The target is dTDP-4-dehydrorhamnose 3,5-epimerase from Leptospira kmetyi.

Target sequence: MVPGAVKAWKRHRRQTQNLTVPIGRVRFAIWDDREDSPTRGTVYMVELGRPDHYRRLRIPAGLWYGFCCLSPQPALIANCADLPHDPHDAELRPQDDARIPYSW

Starting nanobody, numbered sequentially along the chain: QVQLQESGGGLVQAGGSLRLSCAASGSVSSITREGWYRQAPGKLRELVAAITSSGKAYYADSVKGRFTISRDNAKNTVYLQMNSLKAEDTAVYYCNAFVRRGQYIKQYWGQGTQVTVSS

The two are predicted to dock like this:
């Protein structure tokens, strides 16, 4: 992932994402629009990367998420999903979709 | 906290116009986006128009060319000018705002104002 690149927005129906950033620095944004969620209407933002923010980010199914590279060098994002890849599990929206209240 | 107060709703004939206002108070400098949603009986709440703190506007396809969102920064007020109103525009209109608080952006809602378009 090159500096300044943005990849947004994705939502999985069943799959949980488990993400780390072993190289570089990445900001994640997570939008919760689930009908029955106690955190509905919230965007959560978190930065991952070494050394200060090396941790695992778990994104449950049903949440919209995206990310962008903050570091001046390319970033590596590693993902250990809880289910095998299924291209029909994912929904996409454009990064500038106004229904998602976050601007990159 | 942010408080939102809507005004300007009412009864109007088809083809007429209304201007809704949403006055924000409280932590207004942290607002990143404001908008108008509407909900008709038996329907889901839908986004009508939104404006970012930088002034970029969005409109739902059903209202493009008829509705205009604008912002008066001095009054911390967002307006929805609704022209060429149709019966289908009848709904409760809600102002909302998104406010940045550290790692979170949270939304706040007004109480809603009724717009009724008669033929």

All structures and outcomes here are computed predictions, with nothing measured in a laboratory.

Round 1 makes the binder swaps F98->Y and Q103->N in CDR3, and predicted affinity is essentially unchanged. Y98 keeps the contact with target P101 but leaves target W31, while binder I105 loses target Y102. N103 still touches target Y44 and keeps the main-chain hydrogen bond to target M45, which needs no side-chain atoms. The starting design remains the baseline.

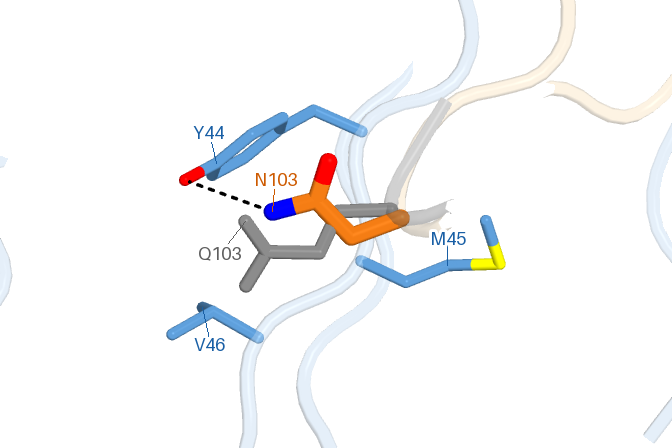
Q103->N beside target Y44, M45 and V46, with the old side chain gray, the new one orange and target residues blue. Dashes in these pictures mark polar contacts in a single prediction; the text follows the consensus of the predictions, so the two can differ.

Round 2 pairs K56->S in CDR2 with Y104->L in CDR3, and predicted affinity rises. The lysine had no steady partner, whereas the small serine rests against target D96. Leucine keeps target Y44 and gives up target T42. Binder T32 and R33 gain hydrogen bonds to the target backbone at P101 and R99, and binder T52 meets target A98, although binder Q103 and Q107 lose their packing against target Y44 and G41. A closer fit to the target's loop may explain the gain. Both swaps enter the baseline.

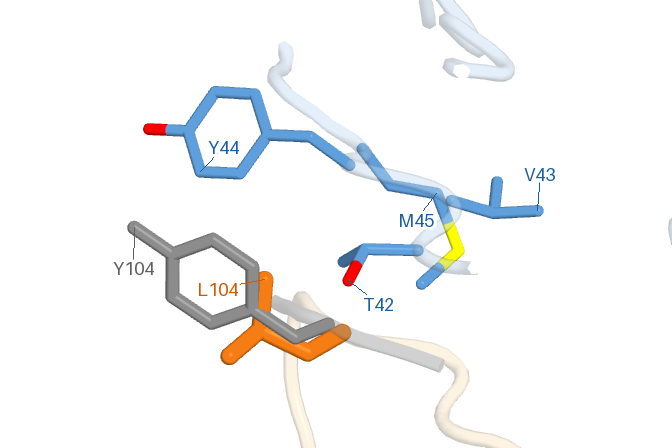
Y104->L beside target T42, V43, Y44 and M45.

With R100->M and Q107->T in CDR3, round 3 scores far below the baseline. Binder R100 lay against target M45, near the like charge of target R27, and binder Q107 only grazed target R40 and G41. The variant cannot be placed reliably on the target, so there are no new contacts to explain the drop.

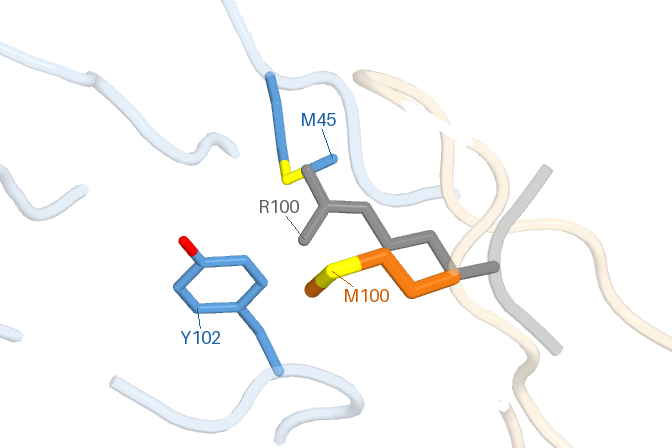
R100->M with target M45 and Y102.

Round 4 tries F98->P and R100->K, and predicted affinity falls steeply. No dependable binding geometry emerges. Proline removes the aromatic ring that lay against target W31 and P101 and also constrains the backbone. That seems more disruptive than exchanging one positive residue for another, but the effects are not separated.

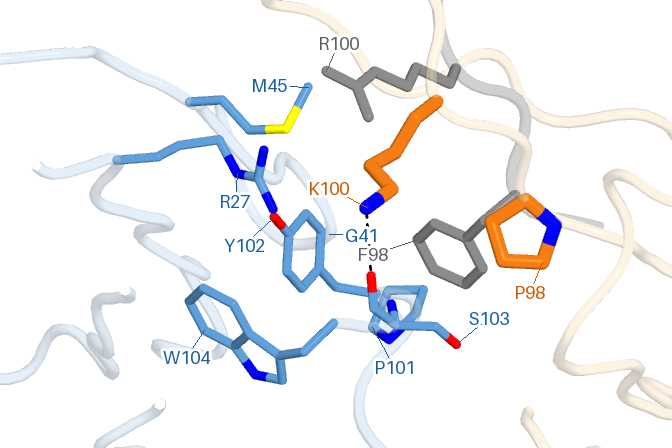
F98->P and R100->K with target residues including R27, M45 and P101.

In round 5, Y58->F in CDR2 and I105->M in CDR3 are predicted to impair binding severely. Binder Y58 rested on target A98 and R99. Binder I105 paired its backbone with target V43 and fitted against target V43, M45 and Y102. The new arrangement is uncertain, and either the missing hydroxyl or the more flexible, unbranched methionine could be responsible.

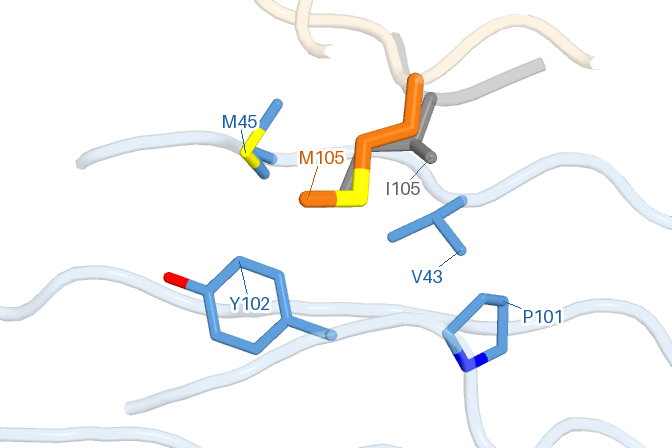
I105->M among target V43, M45, P101 and Y102.

Round 6 combines the reversion L104->Y with I105->L, and predicted affinity is much lower, with no trustworthy model of the complex. Tyrosine was accommodated beside target Y44 in the starting design, so suspicion falls on L105. Isoleucine branches closer to the backbone and favors extended conformations, which may suit pairing with the target's strand.

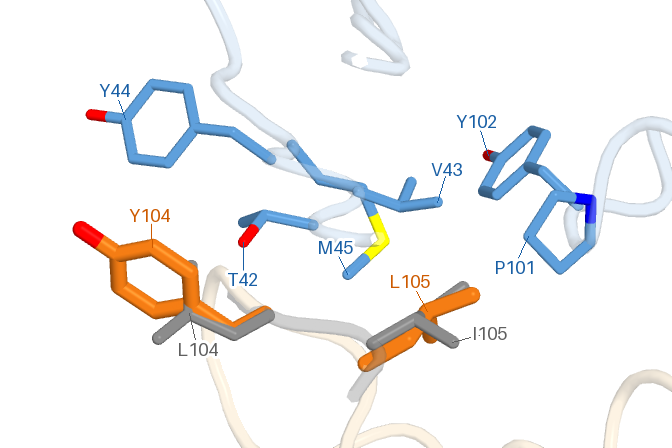
L104->Y and I105->L beside target T42 to M45, P101 and Y102.

F98->Y and Q107->R, in round 7, are predicted to destabilize the complex. Y98 keeps target P101 but trades target W31 for G41, which binder R107 also touches. Binder S56 loses target D96. As in round 1, the added hydroxyl seems to draw the ring away from the tryptophan, though that carried no clear cost there.

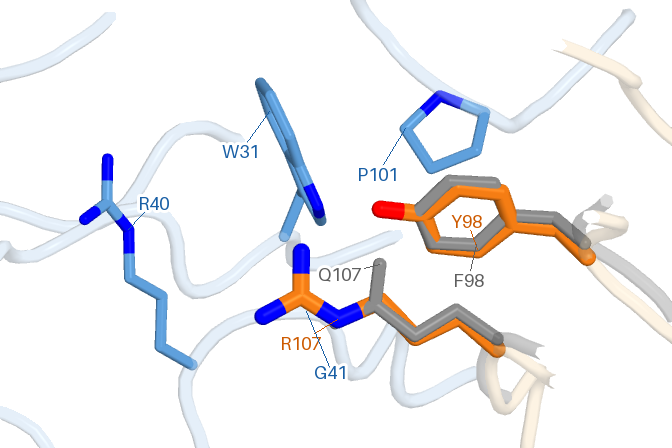
F98->Y and Q107->R with target W31, R40, G41 and P101.

Round 8 changes CDR1 with T32->S and R33->H, and scores below the baseline. Serine loses the threonine's hydrogen bond to target P101. Histidine replaces the arginine's bonds to the target backbone at A98 and R99 with one at I100, and lies along target P101 to S103. Binder Q103 gains a hydrogen bond to target Y44, while binder S56 leaves target D96. The new contacts apparently do not repay the old.

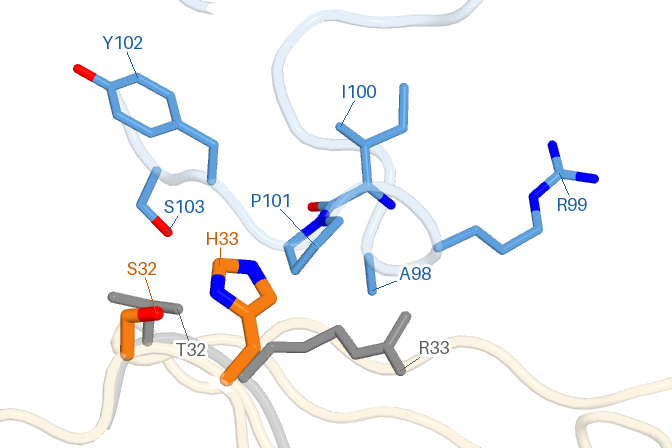
T32->S and R33->H beside target A98 to S103.

Round 9 brings S54->R in CDR2 together with Q103->N, and predicted affinity is higher. Serine scarcely reached target S103, but the long arginine lies against it and hydrogen-bonds to the backbone of target W104. N103 preserves the main-chain bond to target M45. The new contacts suggest R54 as the source of the gain, without isolating it. Both swaps are carried forward.

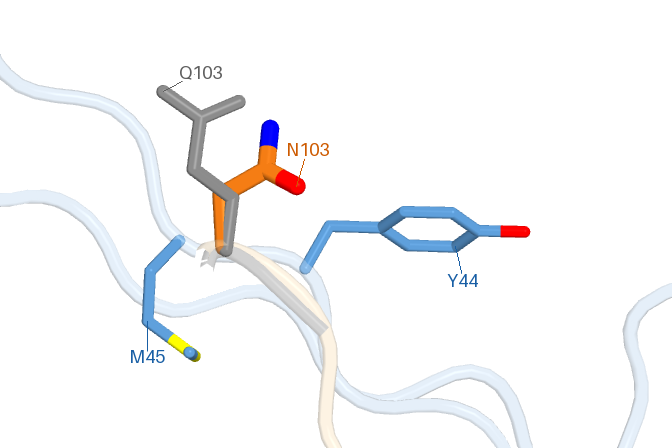
Q103->N beside target Y44 and M45.

With R100->L and K106->Q in CDR3, round 10 sees predicted affinity fall. Leucine keeps the contact with target M45 and removes the like charge near target R27. Q106, like the lysine, only brushes target G41 and T42. Binder S56 loses target D96, but the contacts at the swapped positions do not explain the result.

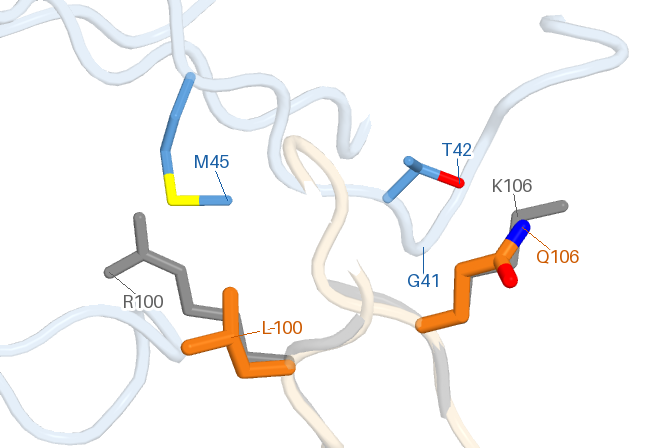
R100->L and K106->Q with target G41, T42 and M45.

Round 11, with T52->Y in CDR2 and L104->T, scores far below the baseline. The bulky tyrosine contacts target S103 instead of A98, and binder R54 loses its packing on that serine. The hydrogen bonds from binder T32 and R33 to target P101 and R99 also go. T104 still meets target Y44, and binder L47 and Q107 gain contacts with target A98 and G41. Crowding along the target's loop is a plausible cause.

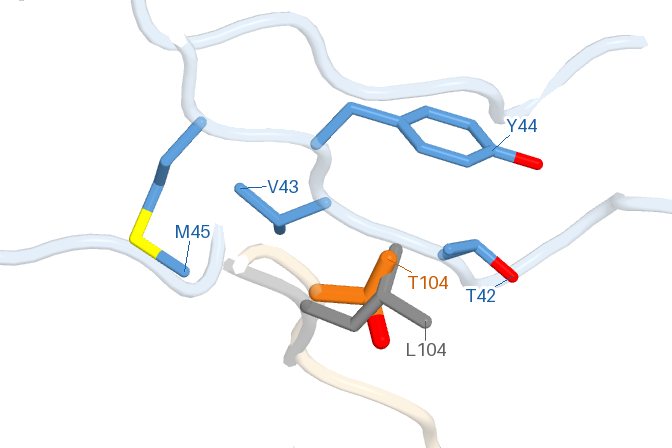
L104->T beside target T42, V43, Y44 and M45.

The swaps of round 12, R54->L and I105->F, are predicted to destabilize the complex greatly, and the binder's position is left unresolved. A leucine side chain cannot hydrogen-bond to target W104, and phenylalanine may be too large for the space beside target V43 and M45.

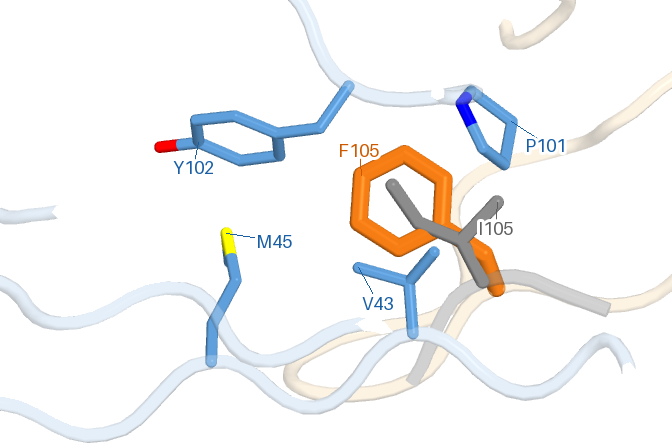
I105->F among target V43, M45, P101 and Y102.

Round 13 repeats F98->Y and Q107->R on the current baseline, and predicted affinity is again lower. Y98 trades target W31 for G41, and binder S56 loses target D96. This time binder R107, resting on target G41, also sits close to target R40, where repulsion could add to the cost.

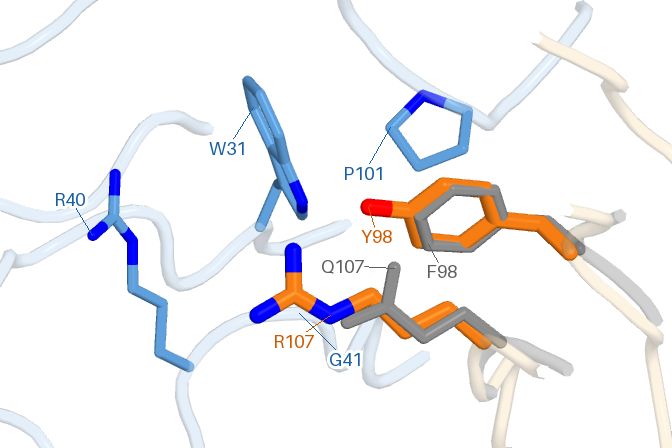
F98->Y and Q107->R near target W31, R40, G41 and P101.

In round 14, R54->M and N103->I are predicted to impair binding. Methionine is long but has no side-chain donor, and it loses the bond to target W104 and most of the contact with target S103. I103 keeps the main-chain bond to target M45 and adds contact with target Y44, while binder S56 leaves target D96. The losses along the loop seem to outweigh the added packing.

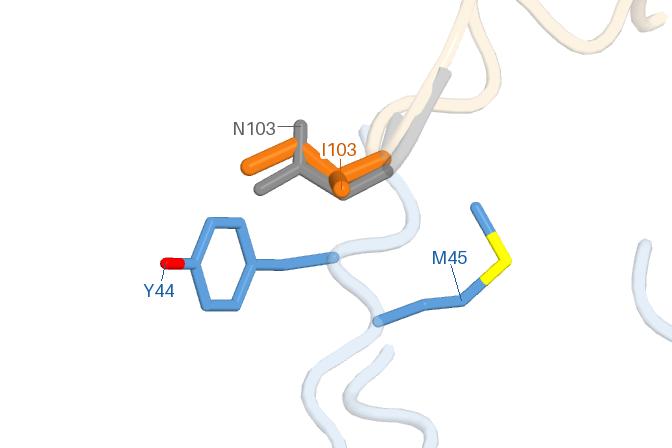
N103->I beside target Y44 and M45.

Round 15 introduces R33->W and Y58->D, and predicted affinity falls sharply. The binder finds no reliable placement. Tryptophan is unlikely to reproduce the arginine's bonds to the backbone of target A98 and R99, and aspartate removes the ring that covered those same residues.

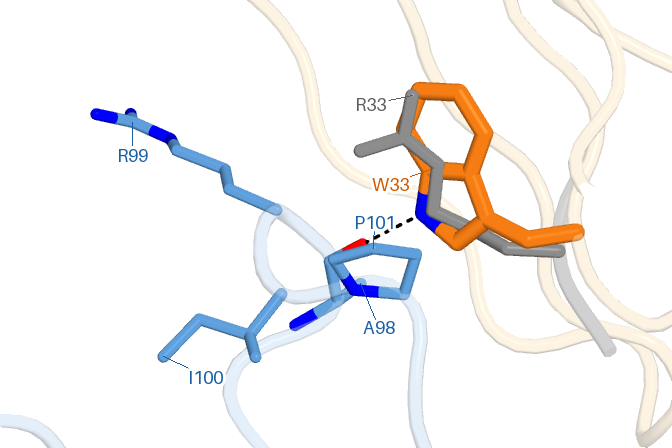
R33->W with target A98, R99, I100 and P101.

R33->T and K106->R, in round 16, score below the baseline. Threonine still touches target P101 but loses the bonds to target A98 and R99, probably because it is too short. R106 stays marginal, near target G41. Binder N103 gains contact with target Y44, and binder S56 loses target D96.

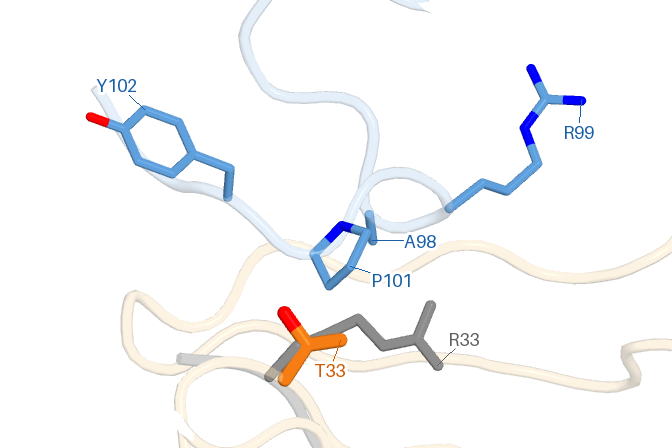
R33->T with target A98, R99, P101 and Y102.

Round 17 makes A57->I in CDR2 and R100->Q, a pair predicted to improve binding. Glutamine keeps the contact with target M45 without putting a positive charge near target R27, and I57, like the alanine, only skims target A98. Binder S56 gains a hydrogen bond to the backbone of target D96, and binder F98 adds target G41. Relief of repulsion may help, but round 10 also removed that charge, so the polar amide or the accompanying swaps probably matter too. Both swaps are kept.

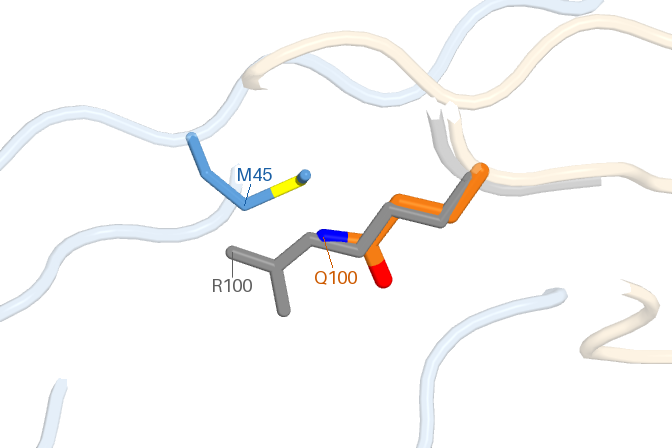
R100->Q beside target M45.

This design is the best overall and scores far above the start, carrying S54->R, K56->S, A57->I, R100->Q, Q103->N and Y104->L.

Final sequence: QVQLQESGGGLVQAGGSLRLSCAASGSVSSITREGWYRQAPGKLRELVAAITSRGSIYYADSVKGRFTISRDNAKNTVYLQMNSLKAEDTAVYYCNAFVQRGNLIKQYWGQGTQVTVSS

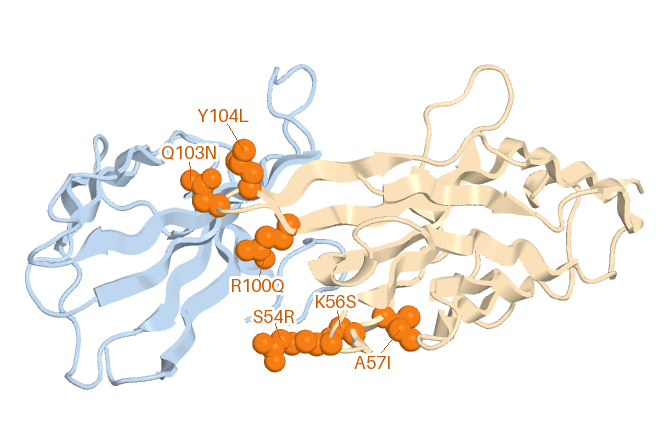
The final complex, with the target pale blue, the binder pale orange and the side chains that differ from the start as orange spheres.

The predictions favor a binder that engages the target's backbone in two places, although paired swaps make each single-position preference an inference. Along the target loop from D96 to W104, they favor hydrogen-bond donors of suitable reach on the binder: long arginines at 33 and 54, threonine at 32 and a small serine at 56, supported by compact T52 and aromatic Y58. The contact between binder S56 and target D96 disappears in many lower-scoring designs, even when the swaps lie in other loops.

Along the target strand at V43 to M45, the predictions favor main-chain pairing through binder positions 103 and 105, with isoleucine at 105, leucine at 104 against target Y44 and a neutral, polar glutamine at 100 against target M45. Binder F98 spans target W31 and P101. The changes to avoid on the binder, judging by predicted affinity, are replacing R33 or I105, losing the donor at 54, adding bulk at 52, placing proline at 98 or aspartate at 58, and putting a positive charge at 107 beside target R40.